The target is an HPt domain-containing protein from Niabella, or one domain of it: MLATMTEPVLHNAETPYNSLDYLKDLLGNDANAVNDILNEIKVQWQEDRLHLGQAVAATDLEEVKRLLHRIKSTFSPLGPGHVLYLGVVTNGESFLEKRGSLSGDQDYWQKFMEDTEQMVGALPKEAH

The starting nanobody, numbered sequentially like the target: EVQLVESGGGLVQAGGSLRLSCVASGIGDLDGQNAWYRQPPGNERDWVATIFNGFLIYADSVKGRFTVSRDNAKNTLYLQMNSLEPEDTATYYCWDQNDPIWGQGTLVTVSS

Folding the sequences together gives this model.
């Protein structure tokens, strides 16, 4: 069966990770390609953070939903078990679905963005 | 259920061109991370190119010769392969990260 990408990276699905193993495996351990993707993730996150902050401040629920989906895609090269990706799924999308609104949650979303920024800043550079 | 179907492979002379297609069917969308891989005969699967959120990146061996594109209206990922060389001979696979599945592959044979 060729239906899954979990074979090259044998991570326990119950244990989130912060390593680059999934990305390295996807790119055949090409350090330059890994670093190029990491740099692009950082660039896209800066744009996404700005737009998310604006949408939260404007109480624009539909735009926040759209941006969370986009941010999930921004972190997708790290893999679906990576702490950044799972953070968007659980602390972004699932939280918003349960709340059904942005009312009273400005501090929550600011903390979400700050925590995500700290994790993005901790992403390592792959040695050449 | 999401299925990926590659097509466009075949026999081509060195220096020629081919355009591969990967069509996603079912509920899946090709709007996340997608990639092309290839498996040369008797060898491991190698990464060829990746697209995510509009960013395109290529393996050094194909850079400048291959181009990935996506047609959202057709839910189709493309690989344009130019200046083909015998070492490009492989079965080519597309991949979708959102539903981490492989297509069945399409064989490209580049003759000298």
């Amino acid at each position: 069966m060729l239906a899954t990408m979990t074979e090259p990276v044998l991570h326990n699905a119950e244990t989130p990770y912060n390593s680059l193993d999934y990305l390295k495996d996807l790119l055949g351990n090409d350090a330059n390609a890994v670093n190029d993707i990491l740099n692009e993730i950082k660039v896209q996150w800066q744009e996404d953070r700005l737009h998310l902050g604006q949408a939260v401040a404007a109480t624009d629920l539909e735009e926040v939903k759209r941006l969370l989906h986009r941010i999930k895609s921004t972190f997708s090269p790290l893999g679906p078990g990576h702490v950044l990706y799972l953070g968007v799924v659980t602390n972004g999308e699932s939280f918003l679905e349960k709340r059904g609104s942005l009312s009273g949650d400005q501090d929550y979303w600011q903390k979400f963005m700050e925590d995500t920024e700290q994790m993005v800043g901790a992403l390592p550079k792959e040695a050449h | 259920e999401v299925q990926l179907v590659e097509s466009g492979g075949g026999l081509v002379q060195a220096g020629g061109s081919l355009r591969l297609s990967c069509v996603a069917s079912g509920i899946g969308d090709l709007d996340g991370q997608n990639a092309w891989y290839r498996q040369p005969p008797g060898n491991e699967r190698d990464w060829v190119a990746t697209i995510f959120n509009g960013f395109l990146i290529y393996a050094d061996s194909v850079k400048g010769r291959f181009t990935v594109s996506r047609d959202n209206a057709k839910n189709t990922l493309y690989l344009q392969m130019n200046s083909l060389e015998p070492e490009d001979t492989a079965t080519y696979y597309c991949w979708d990260q959102n539903d981490p599945i492989w297509g069945q592959g399409t064989l490209v044979t580049v003759s000298s």

All structures and outcomes here come from prediction rather than measurement.

Q: What happens when the binder's Asn53, in CDR2, is mutated to Asp?

A: Predicted affinity is far lower, and no reliable pose emerges. Asn53 hydrogen-bonds to target Gln44 and Thr74 and rests against Ser73. Asp has a similar shape but adds a charge and loses the amide donor, which may matter here. The starting design remains the template, the best so far.

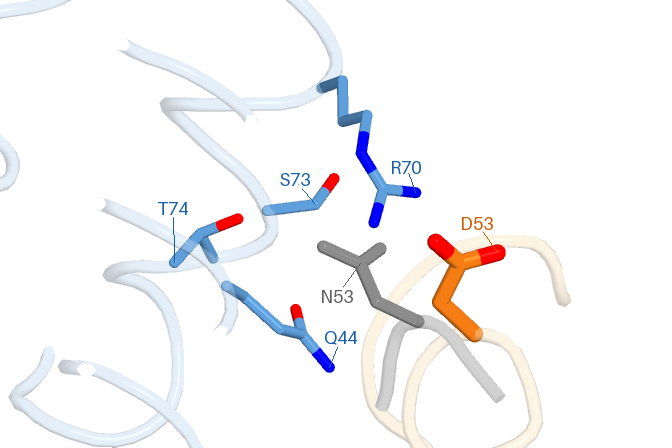
Asn53 to Asp, laid onto the earlier pose near target Gln44, Ser73 and Thr74, with the old side chain gray, the new orange and target residues blue. Dashes in these pictures mark polar contacts in a single prediction; a bond that most other predictions lack is treated as absent in the text.

Q: What about Asn53 to Ser, with Asn98 to Asp in CDR3?

A: The calculation strongly disfavors the pair and cannot place the binder confidently. Ser may be too short for Asn53's hydrogen bonds, while Asn98 only grazes target Tyr85. Their effects cannot be separated.

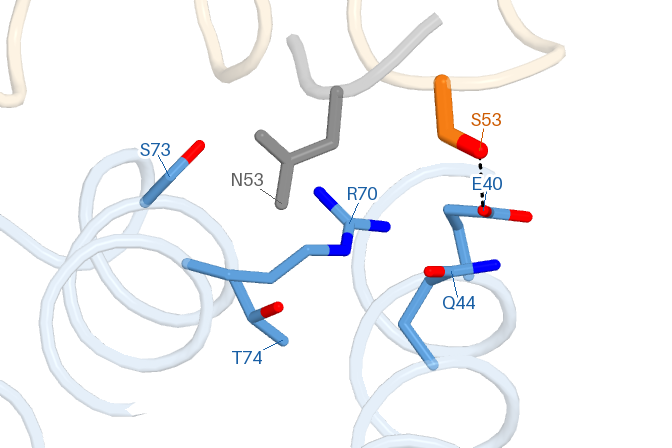
Asn53 to Ser, near target Gln44, Ser73 and Thr74.

Q: How does Phe52 to Ala, in CDR2, fare?

A: By the model, it is far less likely to bind, and its pose is uncertain. Phe52 lies against target Ile37, Glu40, Ile41 and Pro77. A methyl group presumably cannot cover this largely hydrophobic patch.

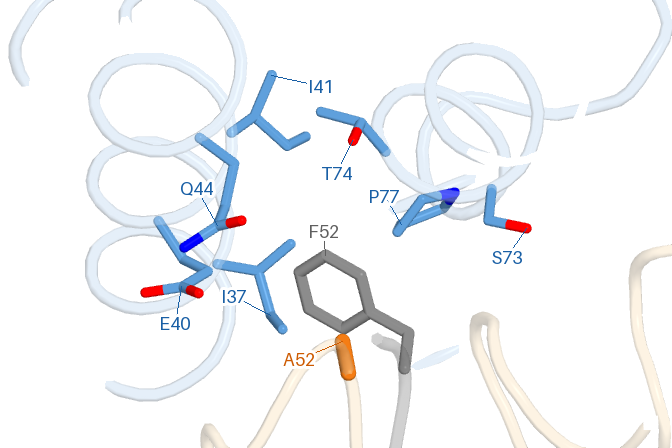
Phe52 to Ala, near target Ile37, Glu40, Ile41 and Pro77.

Q: And Asn53 to Gly?

A: Predicted affinity is much lower, again without a dependable pose. Gly removes the side chain facing target Gln44 and Thr74 and may loosen the loop. The template stands.

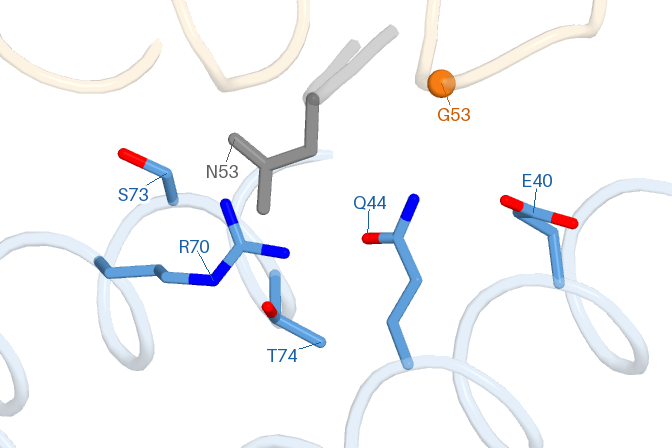
Asn53 to Gly, near target Gln44, Ser73 and Thr74.

Q: What does Asp31 to Pro do in CDR1?

A: The calculation favors it, and it becomes the template. Asp31 only skims target His69 and Ser73, whereas Pro settles against both and Lys72. The binder's Gln97 also gains a hydrogen bond to target Tyr22. Closer packing or a stiffer loop could be responsible.

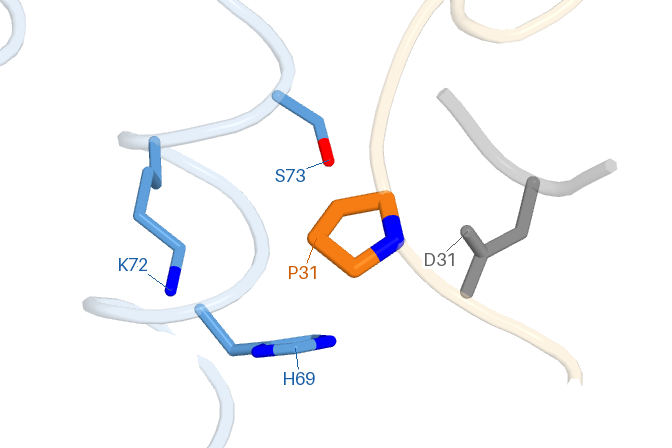
Asp31 to Pro, with the old binder laid onto the new pose, near target His69, Lys72 and Ser73.

Q: What follows from Gln33 to Phe in CDR1, with Trp95 to Asp in CDR3?

A: The pair is much less likely to bind, by the model. Phe33 keeps contact with target Pro77 and adds Leu26, but Asp95 gives up Trp's packing against target Val9 and most of that against Leu26. The pose moves, and hydrogen bonds to target Thr74 and Tyr22 disappear. A charge beside hydrophobic residues is a plausible cause, though neither mutation is tested alone.

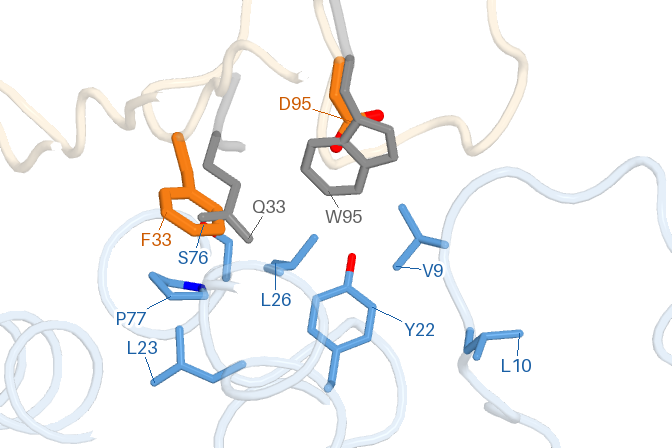
Gln33 to Phe and Trp95 to Asp, near target Val9, Leu26 and Pro77.

Q: How does Pro100 to Arg, in CDR3, compare?

A: Predicted affinity is higher, and Arg100 is carried forward. Pro makes no consistent contact, while Arg reaches target Pro80 and forms a salt bridge with Glu7. The binder also shifts: its Gln33 now hydrogen-bonds to target Ser73 and Ser76, and its Asn53 loses the bond to target Gln44. The gain may owe as much to repositioning as to charge.

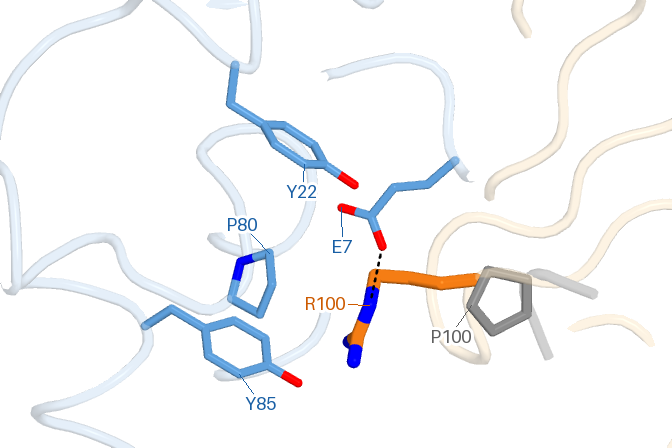
Pro100 to Arg, with the old binder laid onto the new pose, near target Glu7 and Pro80.

Q: What comes of Thr50 to Val in CDR2, with Gln97 to Asn in CDR3?

A: The calculation heavily disfavors them. Either residue at binder position 50 merely brushes target Leu27. Asn97 keeps the hydrogen bonds to target Tyr22 and the Ser76 backbone, but trades packing on Ser76 and Pro77 for Tyr22. The binder's Gln33 also loses its bonds to target Ser73. The shorter side chain at 97 may fit less well, although Val50 could contribute.

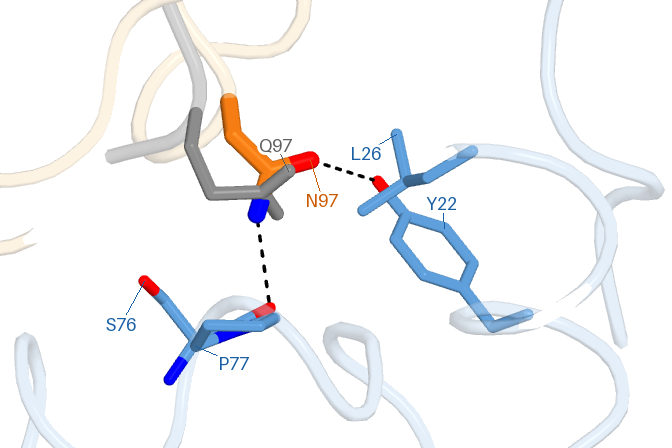
Gln97 to Asn, near target Tyr22, Ser76 and Pro77.

Q: What about Gln33 to Tyr, with Phe55 to Leu in CDR2?

A: This design is more likely to bind, by the model, and both mutations enter the template. Tyr33 exchanges hydrogen bonds to target Ser73 and Ser76 for packing against Leu26, Ile37 and Pro77. Leu55 keeps Phe's contacts with target Asp36, Ile37 and Glu40. Better hydrophobic coverage may explain the gain, but the credit belongs to the pair.

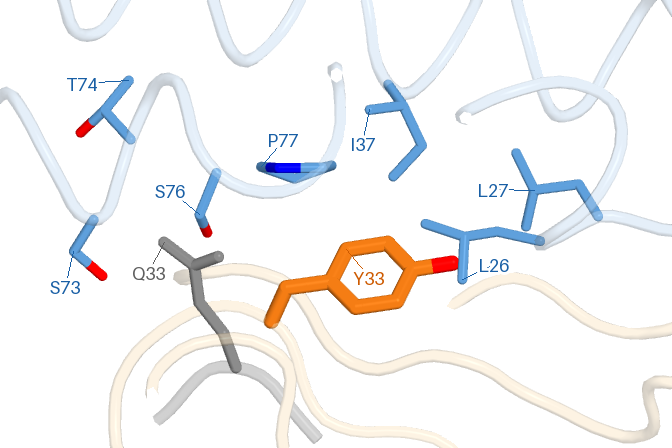
Gln33 to Tyr, near target Leu26, Ile37 and Pro77.

Q: How does Asn98 to Tyr fare?

A: Predicted affinity is about the same, so Asn stays. Asn98 hydrogen-bonds to target Ser73. Tyr instead bonds to His69 and Lys72 and leans on all three. The extra contacts bring no evident advantage, perhaps because this polar surface is already well served by water.

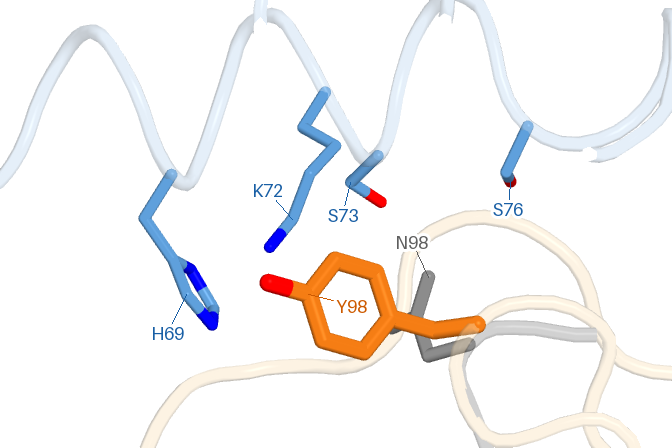
Asn98 to Tyr, near target His69, Lys72 and Ser73.

Q: And Thr50 to Arg, with Arg100 to Val?

A: The model rates this pair less likely to bind. Arg50 presses on target Leu27, which Thr hardly reaches, and Val100 contacts target Leu10 instead of Pro80. The pose shifts, costing the binder's framework Tyr37 its hydrogen bond to the target Leu26 backbone, and framework Trp47 its packing on target Leu27 and Ala33. A bulky charge at 50 may crowd this hydrophobic area, though its role is not isolated.

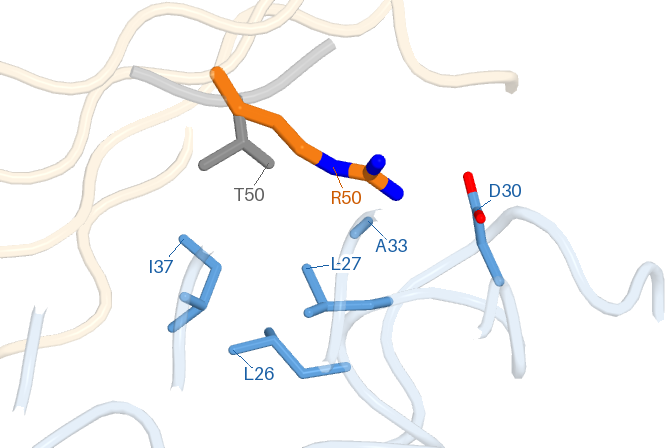
Thr50 to Arg, near target Leu26, Leu27 and Ala33.

Q: What does Phe52 to Tyr do?

A: The calculation has no real preference, and Phe remains. Tyr preserves the packing on target Ile37, Glu40, Ile41, Thr74 and Pro77 and adds a hydrogen bond to the Thr74 backbone. The shared ring seems to be what counts.

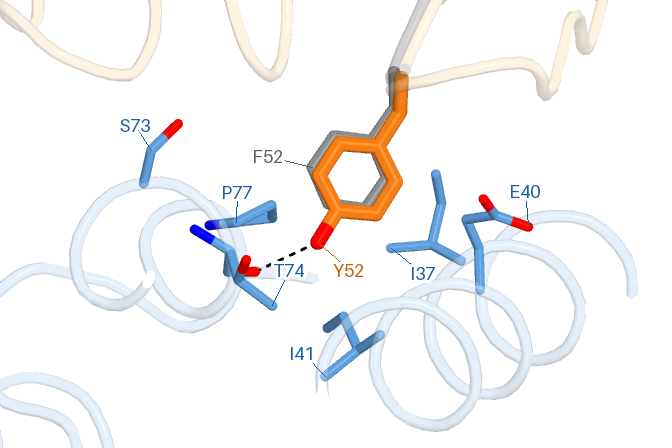
Phe52 to Tyr, near target Ile37, Ile41, Thr74 and Pro77.

Q: What happens with Pro31 to Val?

A: Predicted affinity hardly changes, and Pro is retained. In this template, either residue only grazes target Ser73. Proline's particular rigidity therefore appears unnecessary at this stage.

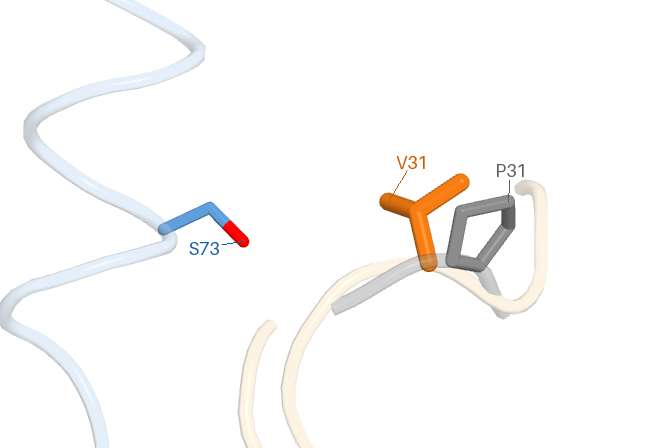
Pro31 to Val, near target Ser73.

Q: How do Ile57 to Phe, in CDR2, and Gln97 to Asn fare together?

A: Predicted affinity is far lower. Phe57 loses Ile's contact with target Ala33, and the binder's Tyr33 and Leu55 come away from target Ile37. Asn97 again keeps its hydrogen bonds but loses packing on target Ser76 and Pro77. Either mutation could be responsible.

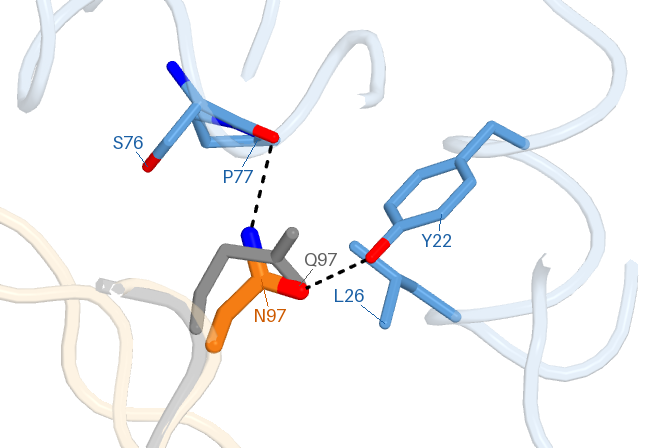
Gln97 to Asn, near target Tyr22, Ser76 and Pro77.

Q: What about Asn53 to Phe?

A: By the model, it is about as likely to bind, so Asn stays. Asn53 now makes only glancing contact with target Glu40 and Gln44, while Phe lies against Gln44 and Thr74. The earlier losses at this position arose in the starting design, so its demands may depend on the pose, or Phe's packing may supply what Asp, Ser and Gly cannot.

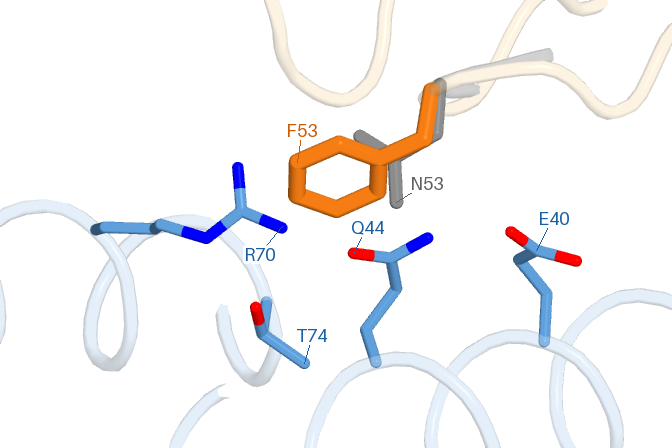
Asn53 to Phe, near target Gln44 and Thr74.

Q: And Asn98 to Phe?

A: The calculation neither favors nor disfavors it, leaving the template unchanged. Phe replaces the hydrogen bond to target Ser73 with packing on His69, Lys72 and Ser73. As with Tyr, a ring fits without clear benefit.

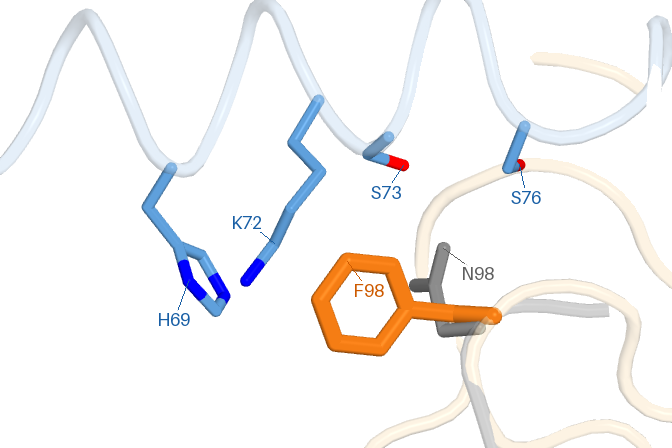
Asn98 to Phe, near target His69, Lys72 and Ser73.

Q: What follows from Arg100 to Ser?

A: Predicted affinity is essentially level, and Arg is kept. Here Arg100 rests on target Pro80 without its earlier salt bridge, and Ser makes no lasting contact. This suggests that the earlier gain came partly from removing Pro, or that Arg matters less in this template.

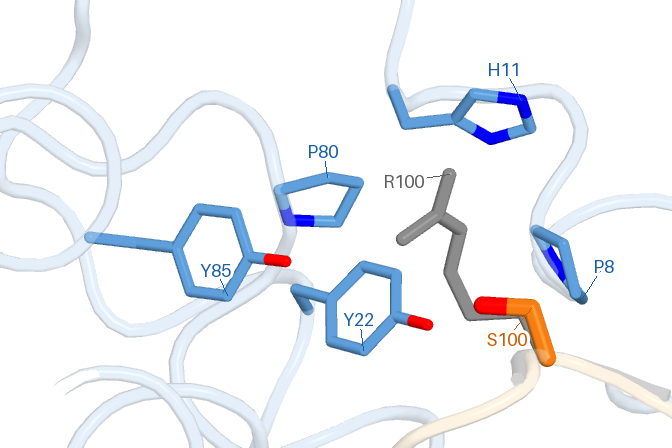
Arg100 to Ser, near target Pro80.

Q: How does Phe52 to Met, with Ile57 to Phe, compare?

A: The pair is far less likely to bind, by the model. Met52 holds target Ile37 and Pro77 but loses Glu40, Ile41 and Thr74. Phe57 swaps target Asp36 for Leu27, and the binder's Trp47 leaves target Ala33. Poorer coverage at 52 would fit the Ala result, but Phe57 may share the cost.

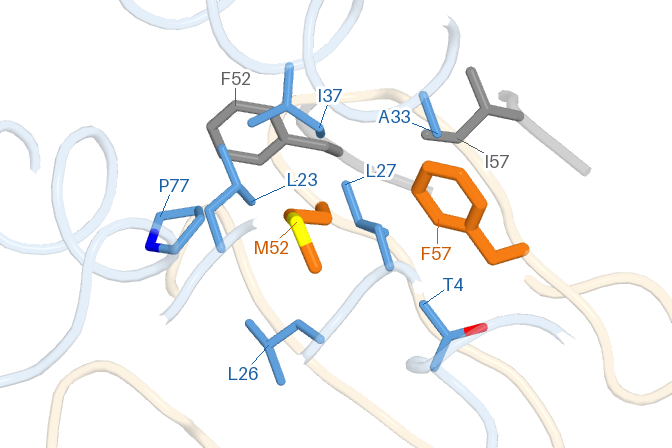
Phe52 to Met and Ile57 to Phe, near target Leu27, Ala33, Ile37 and Pro77.

Q: What comes of Trp95 to Glu, with Arg100 to Lys?

A: The calculation disfavors the combination. Lys100 keeps the contact with target Pro80, but Glu95 loses Trp's packing on target Pro8 and scarcely reaches Leu26. The binder's Gln97 also lets go of target Ser76 and Pro77. Since position 100 tolerates Ser, Glu95 is the likelier cause.

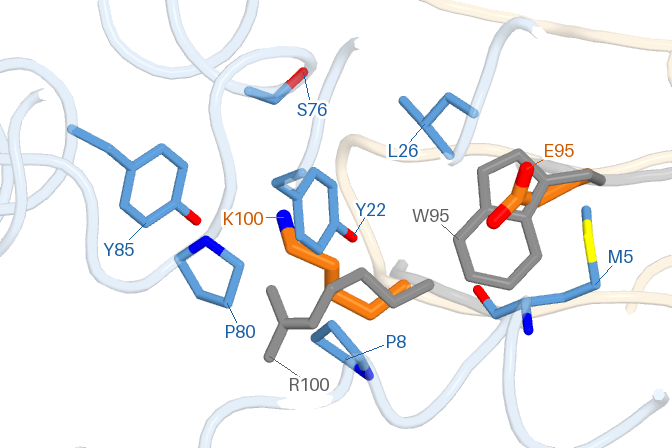
Trp95 to Glu and Arg100 to Lys, near target Pro8, Leu26 and Pro80.

The best design carries Asp31 to Pro, Gln33 to Tyr, Phe55 to Leu and Pro100 to Arg, with a confidently modelled interface and far higher predicted affinity than the start: EVQLVESGGGLVQAGGSLRLSCVASGIGDLPGYNAWYRQPPGNERDWVATIFNGLLIYADSVKGRFTVSRDNAKNTLYLQMNSLEPEDTATYYCWDQNDRIWGQGTLVTVSS

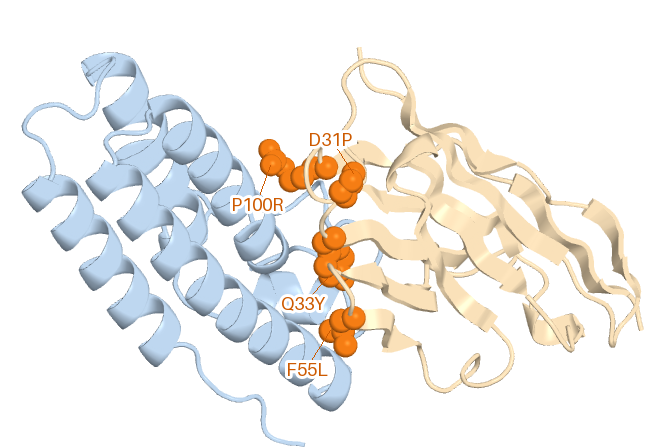
The final complex, with the target pale blue, the binder pale orange and side chains that differ from the start as orange spheres.

The predictions favor a binder that covers the target's hydrophobic surface around Leu26, Ile37, Ile41 and Pro77. The clearest preference is an aromatic ring, Phe or Tyr, at binder position 52. Around it, the best design uses Tyr33, aliphatic Leu55 and Ile57, and bulky Trp95, while its framework Tyr37 and Trp47 meet target Leu26 and Leu27. The binder's Gln97 combines hydrogen bonds to target Tyr22 and Ser76 with enough length to pack on Pro77.

Binder positions 31, 98 and 100 allow some variety, although the original Asp31 and Pro100 are less favored. Position 53 accepts Asn or, in the later template, Phe. The predictions argue against Ala52 and against Asp or Gly at 53. On evidence from paired mutations only, they also discourage acids at 95, Asn97, Phe57, Met52, Ser53, and Val or Arg at 50.